User: The target is the DUF2267 domain-containing protein from Desulfocurvibacter africanus.

Target sequence: MRYEQFVESVRERAGIESRREAEQTVEAFLGTLGERLPRTERDGLEAQLPNQLKNMFSCDRGTDRYDLEEFYNRAEKRMKIGYPQALERCKAVAGVLKDAVSEAYIKKVLHGLPAEYEELFGMREPGPLSPGTPEGDRGH

Starting nanobody, numbered sequentially along the chain: EVQLVESGGGLVQTGDSLRLSCAASGSSSGFSQMAWFRQAPGKQRELVARVIGLTSTTYADFAKVRFTISRDTAKQTVYLQMSSLRPEDTAVYYCAVRDRSSDYWGQGTQVTVSS

Folding the sequences together gives this model.
């Protein structure tokens, strides 16, 4: 997938009006993903991406091990939008990335991550809300 | 402090429509998931529908055709539009939300569908 196709696919899938905002969204997502992935998986994804995306994805520091909630928090900060919107945009970019590099390779990358990261790529439903009690959540 | 207020329940006849509303407050950054559950007498609470993020929806099989979930992010409100209601839809309907990693539940609103 070429750079222009990648950005346009994200723009359409995320419902983003401007190409510049779509590019910023892609940059924020890949920057966050680059921090999270082990070097081997990061390098393997970079090798499959257009040159314009590689610099967005590269990170010189070591891997930051964090859960999916912290992934979304960091992406939210980079995108400078609200958390539910950032979550939705992250899932849109992840979907385009899966199309660009193959689902089989994304599964290989996910094998090295906490299982909840499958949600990011649409390969697992988000965890259920706490099972029903008739009283609401005050009694946890 | 997250607070949830459900409204829109009531007594209706078979075939009627209802719109449930849940106004949520207390999240500093917004809710990552908003959902409706229901619990009929003597049954377990079950998912009706949920919105993940802003637009990604999931429905229980019984709700796929007749019910529509939506959210208004500006109002932090989630809606359940129910149509073609049947007596078996009689239940207490609960709003539930996820604020980051914490889940919160409303007190519920009764929906009763008569023959």
């Amino acid at each position: 997938m070429r750079y222009e196709q990648f950005v346009e696919s994200v723009r359409e899938r995320a419902g983003i009006e401007s190409r510049r905002e779509a590019e910023q969204t892609v940059e924020a997502f890949l920057g966050t993903l680059g921090e999270r992935l082990p070097r081997t998986e990061r390098d393997g994804l970079e090798a499959q991406l257009p040159n314009q995306l590689k610099n967005m994805f590269s990170c010189d520091r070591g891997t930051d091990r964090y859960d999916l909630e912290e992934f979304y928090n960091r992406a939210e900060k980079r995108m400078k939008i609200g958390y539910p919107q950032a979550l939705e945009r992250c899932k849109a970019v992840a979907g385009v990335l899966k199309d660009a590099v193959s689902e089989a390779y994304i599964k290989k990358v996910l094998h090295g991550l906490p299982a909840e990261y499958e949600e990011l790529f649409g390969m697992r439903e988000p965890g259920p809300l706490s099972p029903g009690t008739p009283e609401g959540d005050r009694g946890h | 402090e997250v607070q949830l207020v459900e409204s829109g329940g009531g007594l209706v006849q078979t075939g009627d429509s209802l719109r449930l509303s849940c106004a949520a407050s207390g999240s500093s950054s917004g809710f990552s998931q908003m959902a409706w559950f229901r619990q009929a007498p003597g049954k377990q609470r079950e998912l009706v529908a949920r919105v993940i993020g802003l637009t990604s929806t999931t429905y229980a099989d019984f709700a796929k055709v007749r019910f529509t979930i939506s959210r208004d992010t500006a109002k932090q409100t989630v809606y359940l539009q129910m149509s073609s209601l049947r007596p078996e839809d009689t239940a207490v309907y609960y709003c539930a939300v996820r604020d980051r990693s914490s889940d919160y539940w409303g007190q519920g609103t009764q929906v009763t569908v008569s023959s």

Expert: Every structure and binding effect described here comes from computation, not measurement.

User: What does F31H+S32H+R50F+R98K do in the first trial?

Expert: Predicted affinity falls, and the variant cannot be placed reliably on the target. In the parent, the starting nanobody, Ser32 rests against target Tyr83, Arg50 forms a salt bridge with target Glu125, and Arg98 hydrogen-bonds to the target backbone at Gly127 and Pro128. Phenylalanine cannot replace that salt bridge, though no mutation is tested alone.

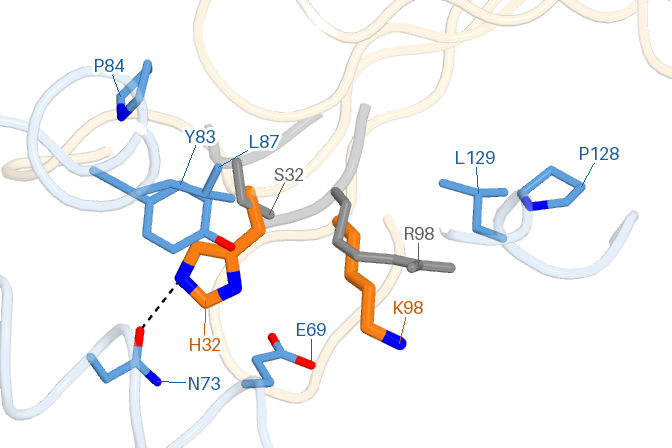
R98K and S32H near target Tyr83, Pro128 and Leu129, with old side chains gray, new ones orange and target residues blue. In every panel, a dashed line is a polar contact in that particular model; the discussion ignores those that don't recur across predictions.

User: And F31L+S101P+D103G+Y104I?

Expert: This is a poorer predicted binder, with an uncertain pose. In CDR3, Ser101 hydrogen-bonds to target Glu69 through both backbone and side chain, and proline lacks both donors. Glycine also removes the Asp103 side chain, which lies against target Leu129.

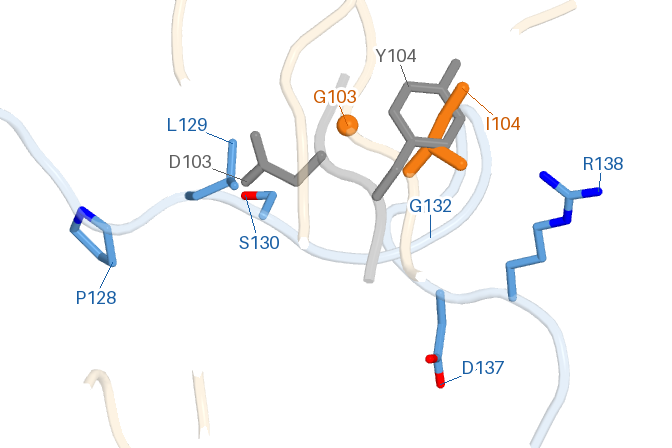
D103G and Y104I with target Leu129, Ser130 and Asp137.

User: What about S28D+I52Y+T58A+S102R?

Expert: It comes out behind in the prediction. Of these binder positions, only Ile52 in CDR2 makes substantial contact, against target Pro126. Without a dependable model of the new complex, the cause stays open.

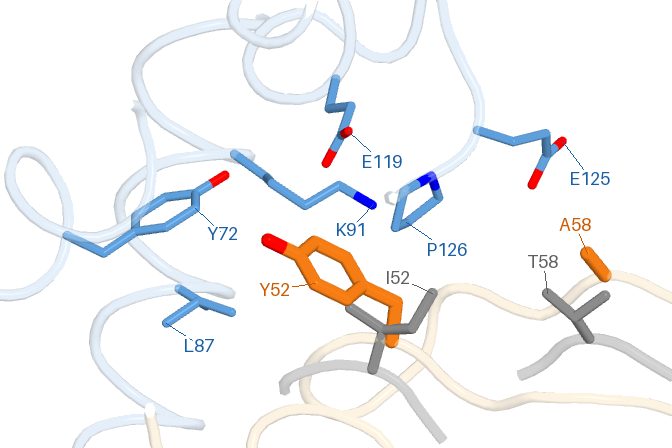
I52Y and T58A near target Glu125 and Pro126.

User: How does I52W+R98D+S102I fare?

Expert: The modelled interface deteriorates, leaving no clear binding arrangement. The mutations enlarge the side chain beside target Pro126 and reverse a CDR3 charge beside target Leu129, but their effects cannot be separated.

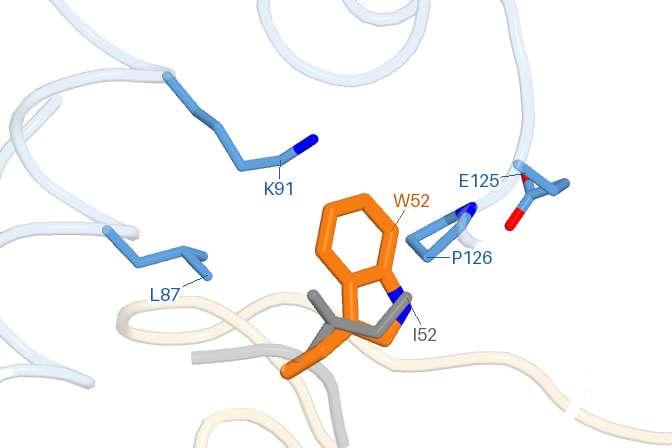
I52W overlaid on the parent's pose, near target Leu87, Lys91 and Pro126.

User: And R98D alone?

Expert: It is predicted to diminish binding, with no settled pose. Arg98 lies along target Leu129 and hydrogen-bonds to the neighboring backbone. Aspartate is shorter and cannot donate to carbonyls, so this parent probably relies on those contacts.

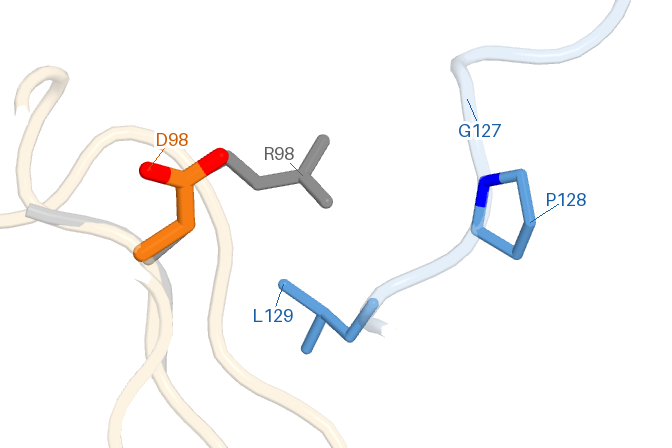
R98D beside target Gly127, Pro128 and Leu129.

User: What does I52P do?

Expert: Predicted affinity drops, and the placement becomes unreliable. Proline may give up Ile52's contact with target Pro126, or its constrained backbone may distort CDR2.

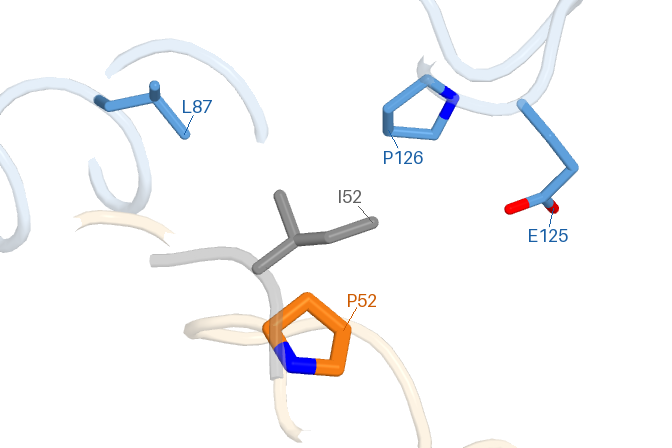
I52P near target Leu87, Glu125 and Pro126.

User: Next is R50K+L54H+V97Y+R100F.

Expert: The variant is a poorer predicted binder and lacks a convincing pose. In the parent, Leu54 sits against target Pro84 and Gln85, while Arg100 forms a salt bridge with target Glu76, hydrogen-bonds to Asn73 and leans on Tyr83. Phenylalanine offers neither polar interaction, a plausible contributor.

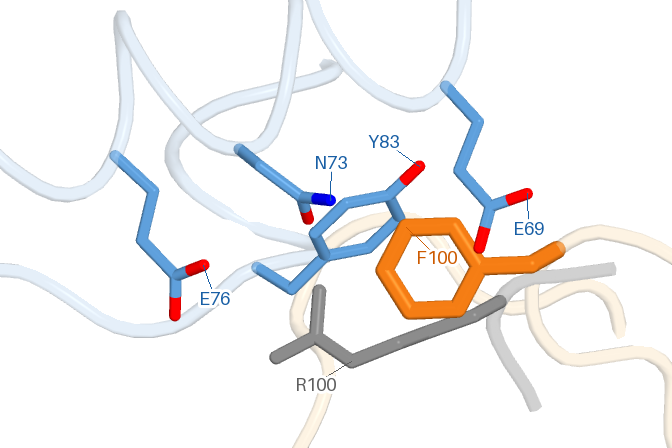
R100F overlaid on the parent's pose, among target Glu69, Asn73, Glu76 and Tyr83.

User: What about G30N+G53E+R100N+D103G?

Expert: Binding is predicted to diminish, and no trustworthy complex emerges. Asparagine cannot reproduce Arg100's salt bridge to target Glu76. Binder Gly53 also lies close to target Glu88, where another carboxylate could be repelled.

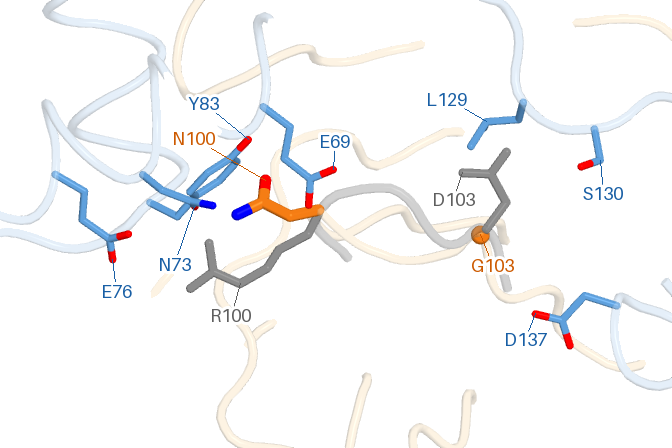
D103G and R100N overlaid on the parent's pose, near target Asn73, Glu76 and Leu129.

User: And R50L+S101H+D103N?

Expert: The modelled interface deteriorates, and its geometry is uncertain. Leucine cannot maintain Arg50's polar links to target Glu125 and Pro126, and histidine may fit poorly where Ser101 meets target Glu69.

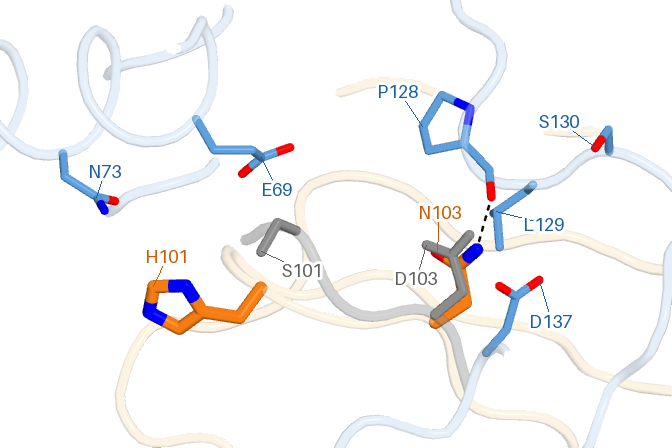
D103N and S101H near target Glu69, Leu129 and Ser130.

User: How does I52W+G53A+D103A do?

Expert: Predicted affinity rises, and this becomes the parent. Ile52 met only target Pro126, whereas tryptophan also reaches Tyr72, Leu87 and Lys91. Ala53 nestles against target Leu87 and Glu88, which glycine only grazed, and binder Ser56 gains a hydrogen bond to target Lys91.

Ala103 gives up aspartate's hydrogen bond to target Ser130, while binder Arg98 and Arg100 lose contacts with target Gly127 and Glu69, respectively. Fuller nonpolar packing probably outweighs these losses, though no mutation earns the credit alone.

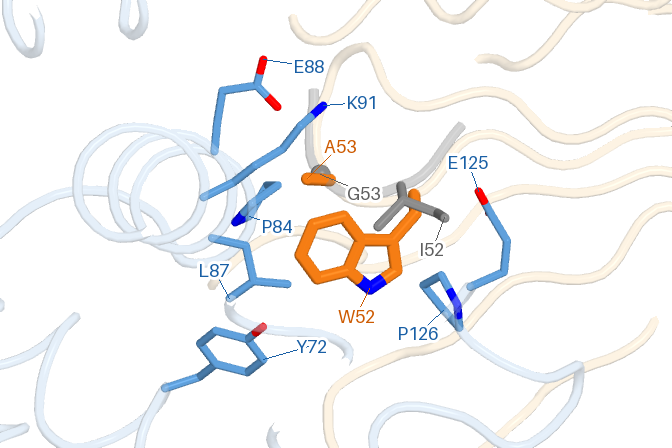
I52W and G53A among target Tyr72, Leu87, Glu88, Lys91 and Pro126.

User: What does R50K+S56H+T58V+R100P do to that parent?

Expert: It comes out far behind in the prediction, without a credible pose. All the replaced residues make hydrogen bonds: Arg50 to the backbone of target Pro126 and Gly127, Ser56 to Lys91, Thr58 to Glu125 and Arg100 to Asn73. Proline also forfeits the salt bridge to target Glu76 and may reshape CDR3.

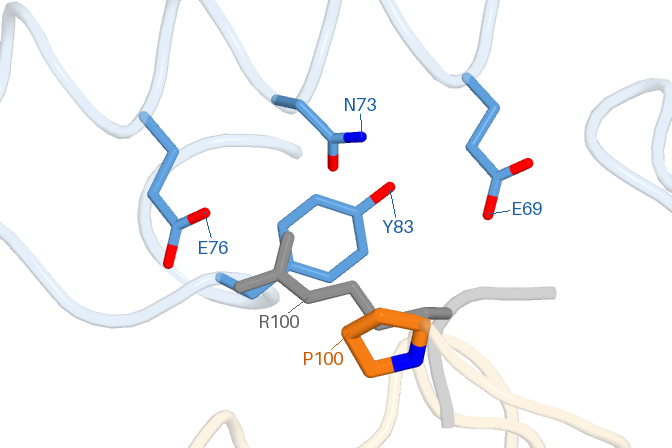
R100P overlaid on the parent's pose, near target Asn73, Glu76 and Tyr83.

User: And R50G+L54F+S56E+T58N?

Expert: Predicted affinity falls sharply, and the placement is doubtful. Glycine removes Arg50's reach to the target backbone, and phenylalanine may not suit Leu54's spot against target Pro84, Gln85 and Glu88. Any attraction between the new Glu56 and target Lys91 is apparently not enough.

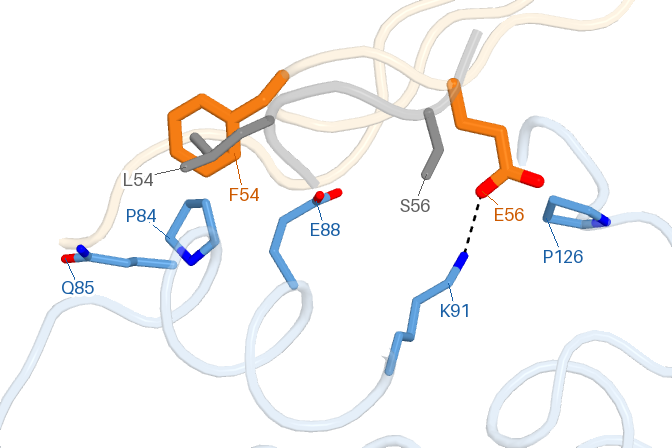
L54F and S56E near target Pro84, Gln85, Glu88 and Lys91.

User: What about S56I alone?

Expert: It is predicted to boost binding and is carried forward. Serine hydrogen-bonded to target Lys91, whereas isoleucine lies against it. Lysine has a long hydrocarbon stem, and covering that may be worth more than an exposed hydrogen bond.

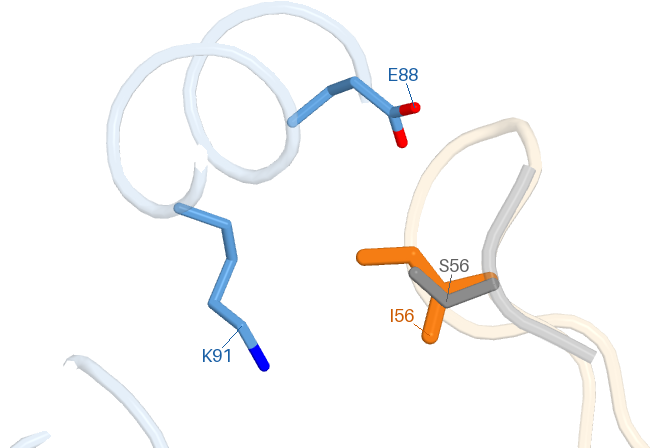
S56I beside target Glu88 and Lys91.

User: Next is F31K+S101N+A103S.

Expert: This is a much poorer predicted binder. Lys31, like phenylalanine, only brushes the target. Asn101 hydrogen-bonds to target Glu69 through its side chain instead of the backbone, and Ser103 touches target Ser130, whereas alanine now rested on Leu129.

Binder Ser29 and Ser32 lose their hold on target Tyr83, and Arg50 loses its bond to target Gly127. New contacts from binder Arg71 to target Pro84 and from Arg100 to target Glu69 apparently do not compensate.

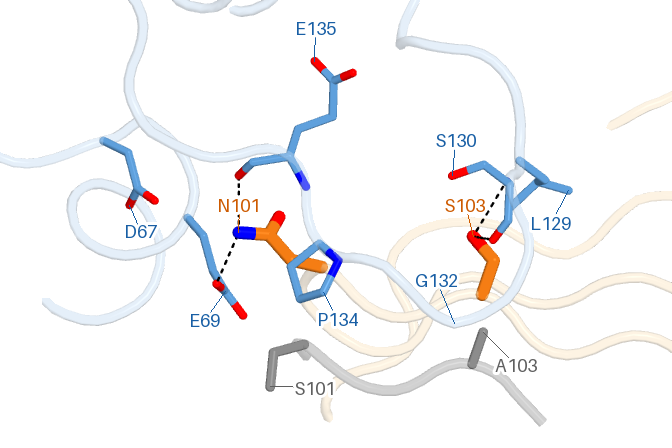
A103S and S101N near target Glu69, Leu129 and Ser130.

User: And S102I alone?

Expert: Predicted affinity is essentially unchanged, so the parent stays. Ser102 has no consistent partner, and isoleucine only skims target Arg138. Binder Ser29 and Ser32 lose contact with target Tyr83 here too, so that loss alone probably does not explain the previous trial.

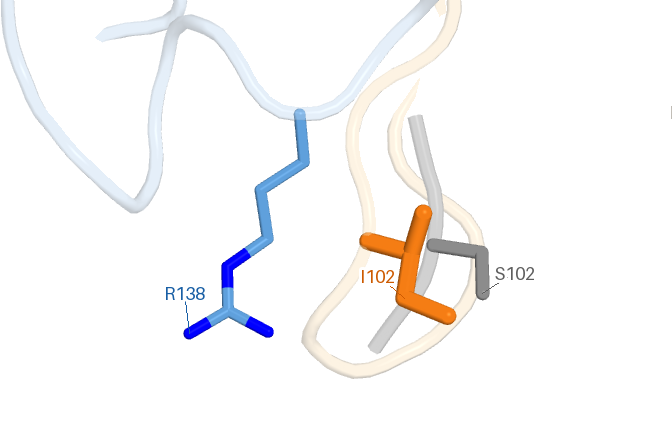
S102I near target Arg138.

User: What does I56T+T58N+R98D+Y104L do?

Expert: The modelled interface improves, making this the parent. Arg98 was hydrogen-bonded to the backbone of target Leu129. Asp98 instead lies against Leu129 and Ser130 and hydrogen-bonds to both the backbone and hydroxyl of Ser130. Thr56 trades packing for a hydrogen bond to target Lys91, and Asn58 retains the bond to target Glu125. Position 104 stays clear of the target, while framework Arg71 gains contact with target Pro84.

R98D alone lowered predicted affinity in the starting nanobody, so its value may depend on its surroundings. Replacing nearby Asp103 with alanine may have made room for a negative charge, but no variant isolates that.

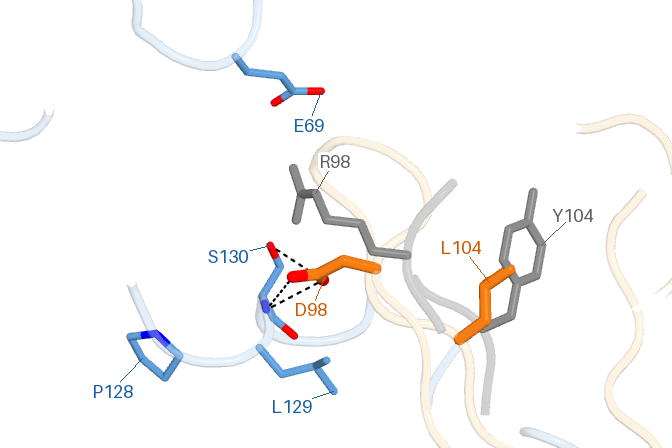
R98D and Y104L with target Glu69, Pro128, Leu129 and Ser130.

User: And G30K+S32D+A53L?

Expert: Predicted affinity falls steeply, with no reliable pose. Ala53 already touches target Leu87 and Glu88, so leucine may crowd them. The CDR1 mutations also add charges beside target Tyr83, where the parent has small, neutral residues.

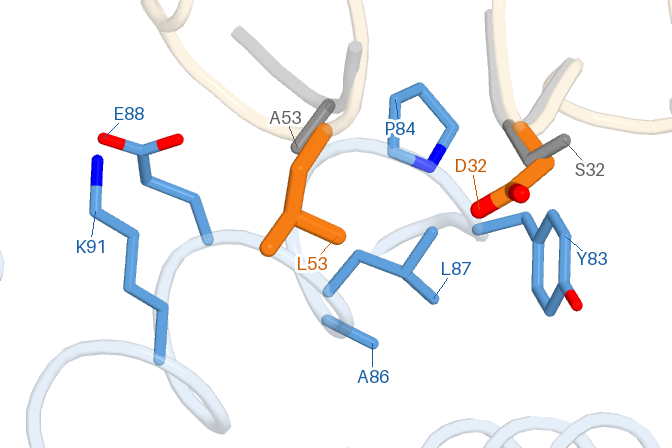
A53L and S32D overlaid on the parent's pose, near target Tyr83, Leu87 and Glu88.

User: Which design is best overall, and what does this target want?

Expert: The best carries I52W+G53A+S56T+T58N+R98D+D103A+Y104L. It is a far better predicted binder than the start, with a confidently modelled interface.

Its sequence is: EVQLVESGGGLVQTGDSLRLSCAASGSSSGFSQMAWFRQAPGKQRELVARVWALTTTNYADFAKVRFTISRDTAKQTVYLQMSSLRPEDTAVYYCAVDDRSSALWGQGTQVTVSS

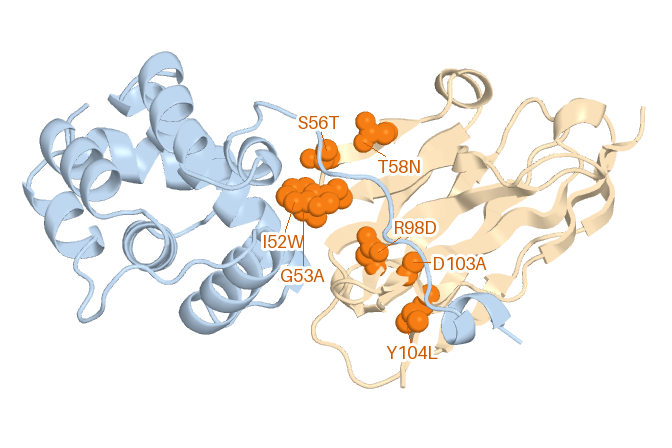
The final complex, with the target pale blue, the binder pale orange and side chains that differ from the start as orange spheres.

The predictions favor a large aromatic at binder position 52, against target Tyr72, Leu87 and Pro126, together with a small alanine at 53. Binder Leu54 and Thr55 hold target Glu88. Position 56 can meet target Lys91 through packing or a hydrogen bond, and threonine or asparagine at 58 serves target Glu125.

They also favor keeping binder Arg50 for the target backbone at Pro126 and Gly127, Arg100 for target Asn73 and Glu76, and Ser101 for target Glu69. Small CDR1 residues meet target Tyr83. Binder Gln33, Phe37, Ala103 and Trp105 surround target Leu129, and in this setting Asp98 suits target Ser130.

The changes to avoid are proline at binder position 52 and Asp98 alone in the starting sequence. Replacing Arg50, Arg100 or Ser101, or putting a larger residue than alanine at 53, also accompanies lower predicted affinity, though that evidence comes only from combined mutations.